Mutating a minibinder against an antibiotic biosynthesis monooxygenase

The surface covered by the binder on this Pseudomonadota antibiotic biosynthesis monooxygenase consisted of two strand edges and a neighboring hydrophobic patch, formed largely by helices and bordered by arginines. The gains, losses and ties described here, like the structures behind them, were all computed rather than measured.

Target sequence: MDEENFLKAWQDDAHFMKQQPGFISTQLHRAVGESPTYLNYAVWDTMADFRAAFSHPEFRAKLSAYPTSAVASPHLFQKVAVPGICVA

Starting binder: RRRRDDDDDDNRELLLFLLFLLNQSRGNRRAQRLAQRLIAAVEEAAAGGEPAVVSMEDIFDVMLTLYKDIDDDGPVIFPYVVRLARQ

The predicted pose of the binder on its target:
Amino acid sequence: MDEENFLKAWQDDAHFMKQQPGFISTQLHRAVGESPTYLNYAVWDTMADFRAAFSHPEFRAKLSAYPTSAVASPHLFQKVAVPGICVA
Amino acid sequence: RRRRDDDDDDNRELLLFLLFLLNQSRGNRRAQRLAQRLIAAVEEAAAGGEPAVVSMEDIFDVMLTLYKDIDDDGPVIFPYVVRLARQ
């Protein structure tokens, strides 16, 4: 029930976000095993575009659709170049 | 009946994350105040034996306030982990 509601809320959010300036990609992952834990991995072109999208009143209104059981731990990262291994 | 034990575990995990945000908000008084208010709400709920009411919107408010003035020309990677405490 809550997992179905979570997926519906996420779908609605993602549909909106895909239309915003600077959106690059999003991918939802589910933890292996029995834990109902999800990782959403999203990429945006700039911090300004990210802030504009996540401050948008339409997006803010959609957050209430998530089940109250959903506990989120968001973080922001930038790519790091490590020579010979990965690029920024 | 396991609901209260589950609520204690969920409140503890939420509190740990909010304390992490509070630490990340050093030098940002507004973000600190927002995180502290959420921490107080979690502590009050735990004292009453109830699940904390800290929404995704509340958490995103702290995050956006924390990064409000950061200027960045390159791509931003935004991962977030969501756990469904009542599943």

The binder's strand, Val76 to Leu84, paired through its backbone with target Pro36 to Trp44 on one side and target Val71 to Phe77 on the other. Its third helix lay over target Phe50, Phe54 and Pro74, and its first helix reached target Ser73 to His75. All mutations below were in the binder.

Pro75Arg + Ala85Leu outperformed the starting design in silico. Binder Pro75 had only grazed the target, whereas arginine reached from that loop to target Ile24 and Val43 and formed a salt bridge with Asp45. Binder Leu85 kept the backbone hydrogen bond to target Ser69 and added contact with Val71. Either charge pairing or nonpolar burial could have helped, and the variant became the running best.

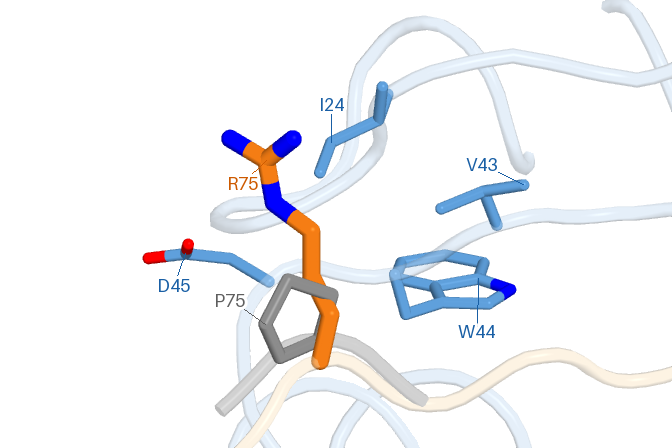
Pro75Arg, with the old side chain in gray, the new one in orange, and target Ile24, Val43, Trp44 and Asp45 in blue. Only one of the repeated predictions is pictured each time, with dashes for its possible hydrogen bonds; a bond that most other predictions lack is treated as absent in the text.

Met63Phe + Arg83Lys was favored by the calculation, and both mutations were carried forward. In the binder's third helix, Phe63 retained methionine's contacts with target Phe50 and Pro74 and extended to His75 and Leu76, suggesting that the ring filled this mostly hydrophobic site more fully. Binder Lys83 preserved the backbone pairing with target Val71.

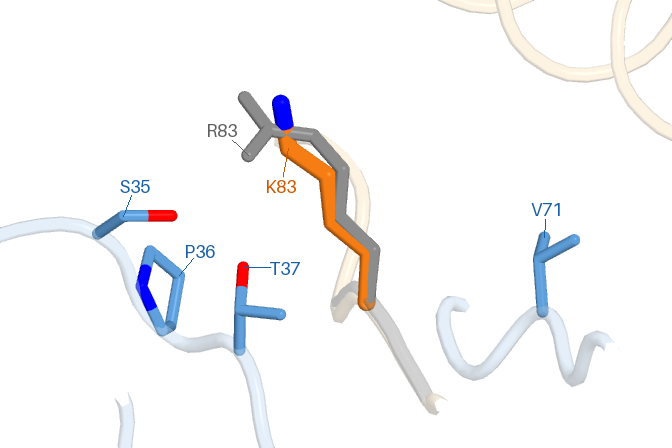
Arg83Lys beside target Ser35, Pro36, Thr37 and Val71.

With Asn28Ser + Phe78Leu, the modelled interaction got weaker, and the running best stood. Binder loop position 28 had no persistent target contact either way. On the binder's strand, Leu78 still met target Phe50, Phe54 and Leu76 but lost the ring's packing against Ala42 and Pro74, a possible cost in this setting.

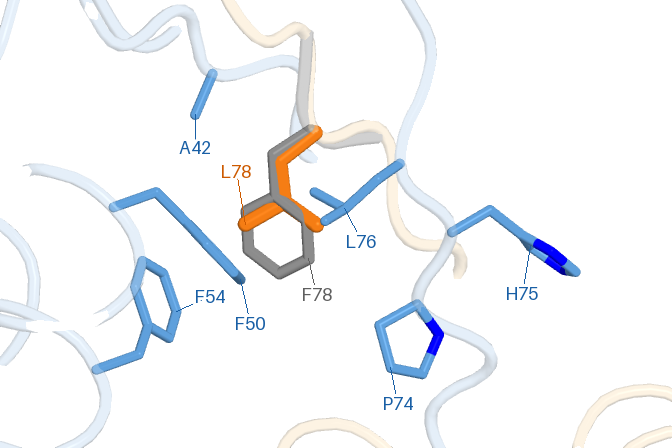
Phe78Leu among target Ala42, Phe50, Phe54, Pro74 and Leu76.

Asp73Tyr + Phe78Tyr underperformed in silico and was dropped. Binder Tyr73 replaced a loosely engaged loop aspartate, contacting target Met47 and Gln78, while binder Tyr78 kept all of phenylalanine's partners. However, binder Asp72 lost its hydrogen bond to target Gln78, and binder Phe17 left target Val71 and Ala72. Those losses, or a hydroxyl in nonpolar surroundings, may have outweighed the gains.

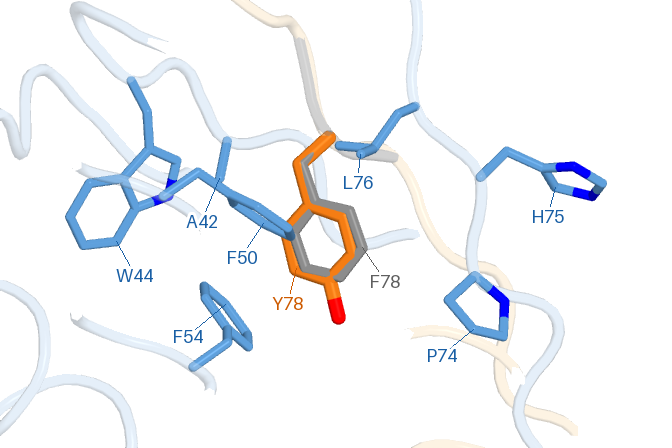
Phe78Tyr with target Ala42, Trp44, Phe50, Phe54 and Pro74.

Phe63Trp + Arg75Leu was predicted to destabilize the complex and was not kept. Binder Trp63 held the same partners and added a hydrogen bond to the backbone of target Pro74. Binder Leu75 touched target Asp45 but could not pair with its charge, and it no longer reached Ile24 or Val43, making the loop mutation the likelier cause.

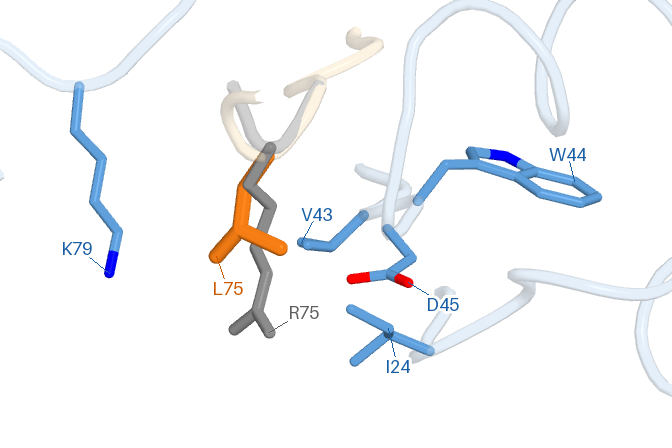
Arg75Leu near target Ile24, Val43, Asp45 and Lys79.

Phe63Leu + Phe78Val was disfavored by the calculation, leaving the running best unchanged. Binder Leu63 gave up target His75, and binder Val78 kept its backbone pairing but lost side-chain contact with target Ala42, Phe54 and Pro74. Shrinking both aromatics probably left the hydrophobic patch underfilled.

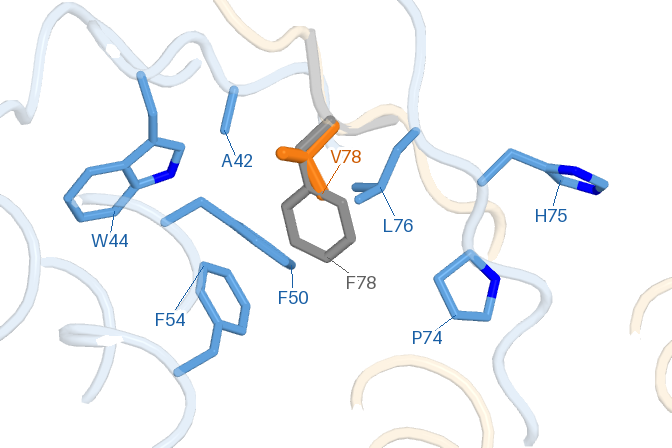
Phe78Val with target Ala42, Phe50, Phe54, Pro74 and Leu76.

Glu57Ala + Ile70Val + Phe78Leu + Val81Thr underperformed the running best in silico and was set aside. Binder Ala57, in the third helix, still touched target Leu63, binder Val70 added a loop contact with target Met47, and binder Thr81 stayed paired with target Ser73. Binder Leu78 again lost packing against target Ala42 and Pro74, though its share of the outcome could not be separated.

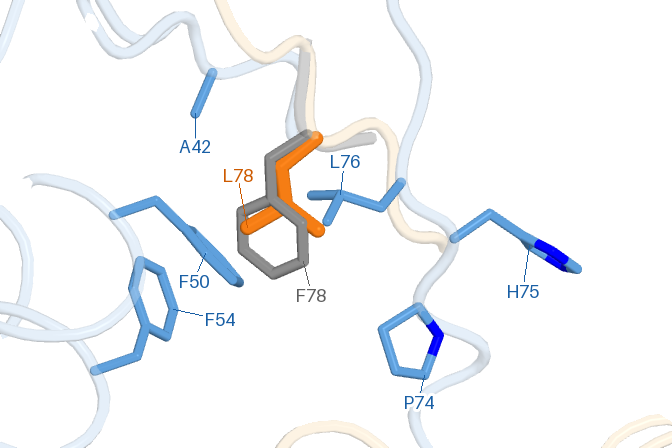
Phe78Leu beside target Ala42, Phe50, Phe54 and Pro74.

Tyr67Trp + Lys83Thr weakened the modelled interaction and was discarded. In the binder's third helix, Trp67 retained target Arg51 and Leu76 but lost Met47, which binder Ile70 picked up. Binder Thr83 gained a hydrogen bond to target Thr37, while binder Leu14 left target Val71. These exchanges offered no clear explanation.

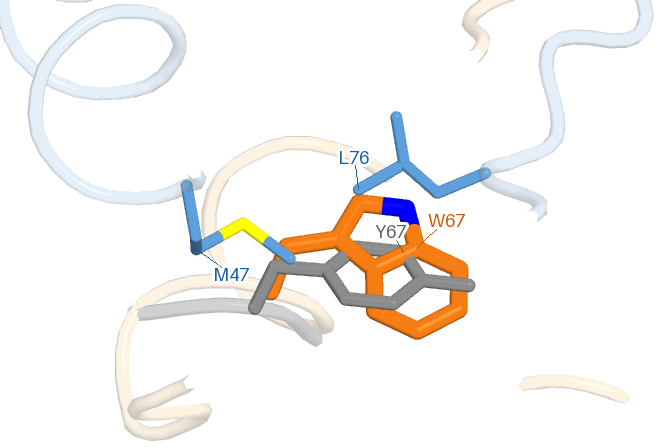
Tyr67Trp next to target Met47 and Leu76.

Phe63Asn + Asp72Thr + Asp73His + Leu84Ala was strongly disfavored by the calculation and went no further. The model could not place this variant reliably, so its contacts were unknown. It lacked binder Phe63's ring, binder Asp72's carboxylate near target Gln78, and the binder leucine that had rested against target Phe6, Pro36 and Ala70. Removing hydrophobic side chains at separate sites plausibly undermined the fit.

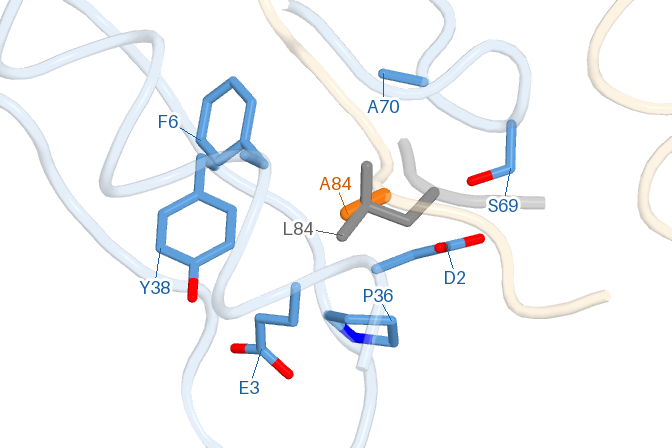
Leu84Ala with target Glu3, Phe6, Pro36 and Ala70.

Phe63Leu + Arg75Lys was predicted to destabilize the complex, so the running best remained. Binder Lys75 preserved the salt bridge to target Asp45 and the contacts with Ile24 and Val43. Binder Leu63 kept only target Pro74, losing Phe50, His75 and Leu76, which pointed to the missing ring as the more probable cost.

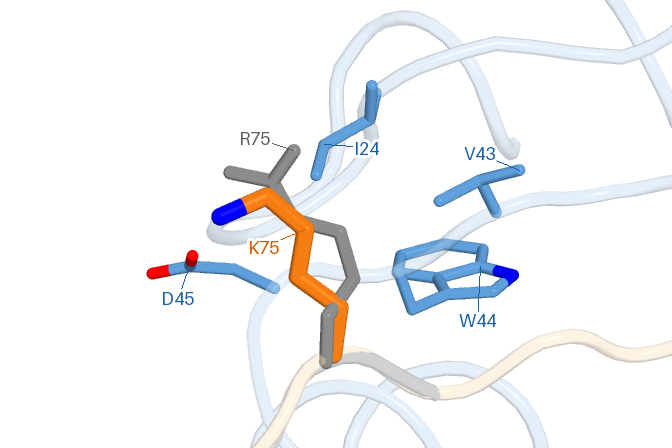
Arg75Lys near target Ile24, Val43, Trp44 and Asp45.

With Arg4Ala + Lys68Glu + Asp72Ala + Val81Thr, the modelled interaction got much stronger, and this variant became the running best. Binder Thr81, branched like valine and well suited to a strand, added contact with target Leu39. Binder Glu68 lost a backbone hydrogen bond to target Arg51, binder Ala72 lost the hydrogen bond to target Gln78, and binder position 4, in the first helix, remained without lasting contact. The contacts did not explain so large a gain, and Val81Thr had also appeared in a disfavored combination.

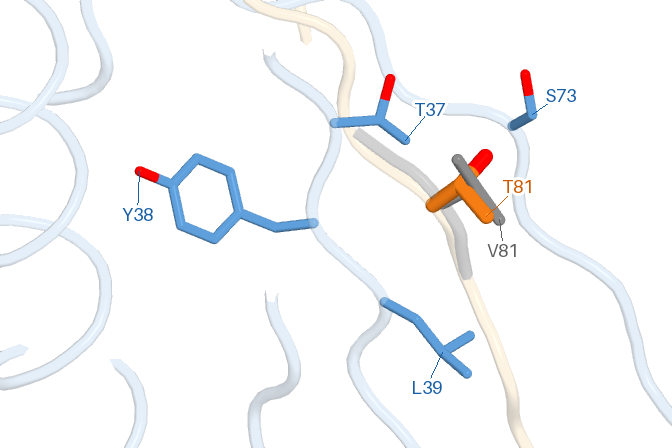
Val81Thr beside target Thr37, Tyr38, Leu39 and Ser73.

Tyr67Leu + Ala72Met + Arg75Met + Tyr80Ser underperformed in silico and was not retained. Binder Leu67 added target Phe50, and binder Met72 settled against target Met47 and Gln78. But neutral binder Met75 lost the salt bridge to target Asp45, and binder Ser80 lost tyrosine's hydrogen bond to target Trp10 and its packing against Asn40. The added nonpolar contact apparently did not compensate.

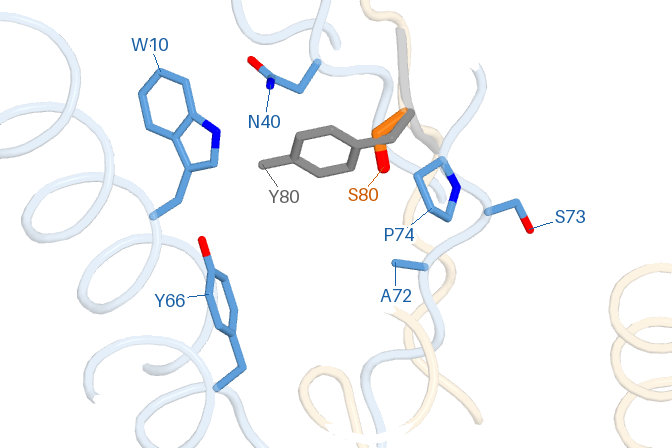
Tyr80Ser with target Trp10, Asn40, Tyr66 and Pro74.

Asp61Trp + Lys83His was disfavored by the calculation and dropped. In the binder's third helix, Trp61 lay against target Arg60, where aspartate had formed a salt bridge. Binder His83 added a hydrogen bond to target Thr37. Losing the charge pair was a plausible cause, although the mutations were not tested separately.

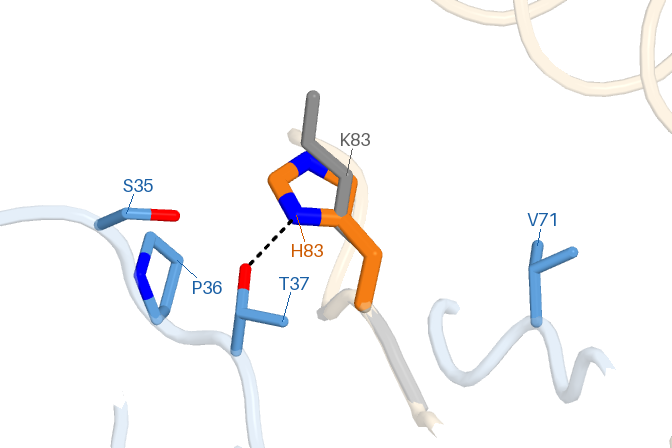
Lys83His near target Ser35, Pro36, Thr37 and Val71.

Glu57Ala + Arg75Lys left the modelled interaction about the same, and the running best stayed in place. Binder Ala57 kept target Leu63 but lost Ser64, while binder Lys75 reproduced arginine's contacts, including the salt bridge to target Asp45. Either positive side chain seemed adequate there, which supported attributing the earlier Phe63Leu + Arg75Lys result to the lost ring.

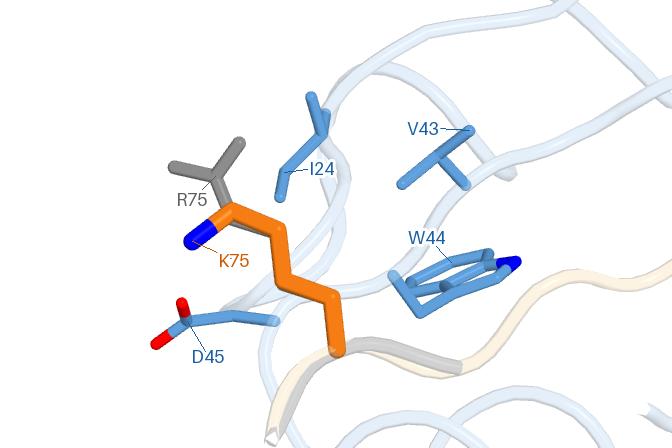
Arg75Lys alongside target Ile24, Val43, Trp44 and Asp45.

Glu57Ala + Phe78Leu was predicted to destabilize the complex and was set aside. Binder Ala57 behaved as before, and binder Leu78 once more lost packing against target Ala42 and Pro74. A salt bridge between binder Asp71 and target Arg51 also disappeared. Since Glu57Ala had been part of a neutral pair, the leucine was the likelier liability in this background.

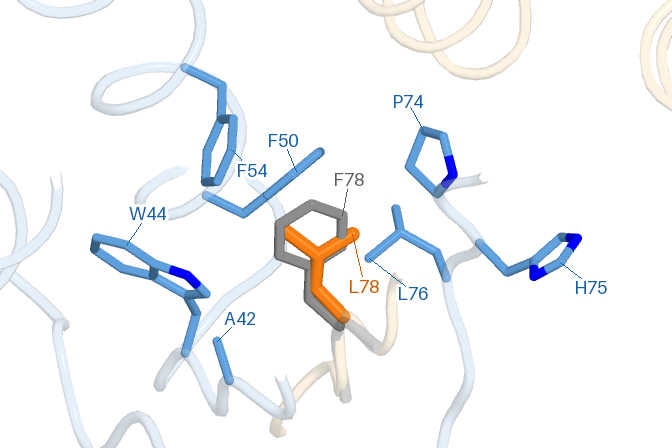
Phe78Leu among target Ala42, Trp44, Phe50, Phe54 and Pro74.

Glu13Val + Phe20Ser + Phe78Leu + Pro79Ala outperformed the running best in silico and replaced it. In the binder's first helix, Ser20 traded ring packing for a hydrogen bond to target His75, and Val13 came within grazing distance of target Val71. Binder Leu14 and Phe17 regained contact with that valine. Binder Ala79 kept its backbone pairing with target His75 and, unlike proline, offered the amide hydrogen that regular strand pairing uses. Binder Leu78 packed against only target Phe50 and Phe54, so the accompanying mutations may have offset or accommodated its smaller size.

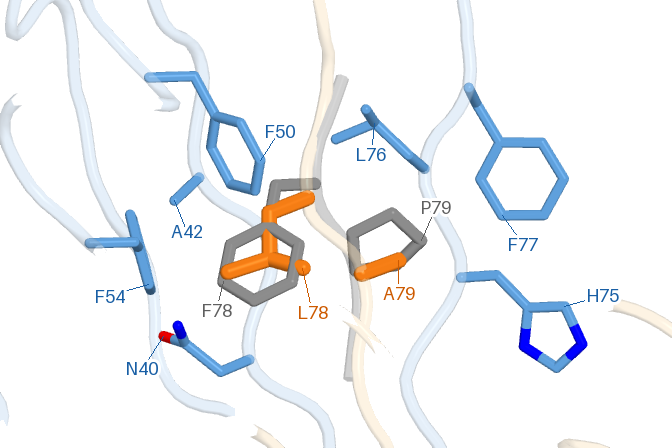
Phe78Leu + Pro79Ala with target Ala42, Phe50, Phe54, His75 and Phe77.

That variant was the best overall, and the calculation favored it by a wide margin over the start, with a confidently predicted interface.

Final binder: RRRADDDDDDNRVLLLFLLSLLNQSRGNRRAQRLAQRLIAAVEEAAAGGEPAVVSMEDIFDVFLTLYEDIDADGRVILAYTVKLLRQ

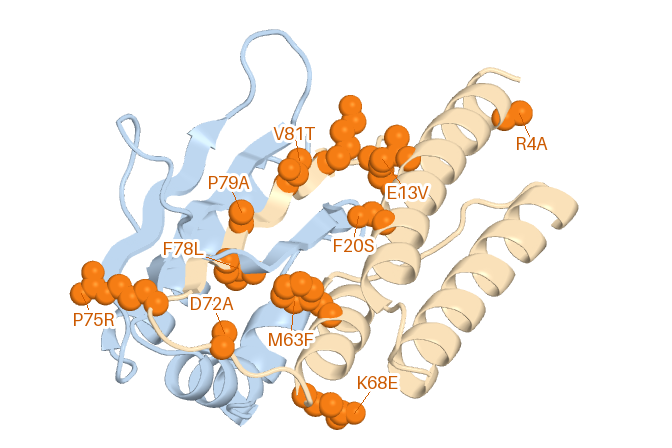
The final complex, with the target in pale blue, the binder in pale orange, and side chains that differ from the start as orange spheres.

Taken together, the predictions favored a binder whose strand paired with both target strand edges while hydrophobic side chains covered target Phe50, Phe54, Pro74 and Leu76. The preferred designs had phenylalanine at binder position 63 and a long, positive side chain at 75 facing target Asp45. They also retained binder Asp61 opposite target Arg60, binder Tyr67 against target Met47, binder Tyr80 near target Trp10 and binder Leu84 against target Phe6, although all of this evidence came from combined mutations. Binder position 78 suited a sizable nonpolar residue, generally phenylalanine, with leucine favored only alongside binder Val13, Ser20 and Ala79. The largest predicted step came with binder Ala4, Glu68, Ala72 and Thr81 as a group. The calculations disfavored combinations that removed the charge at binder position 61 or 75, shrank 63, 80 or 84, or put valine or tyrosine at 78, even when new contacts appeared elsewhere.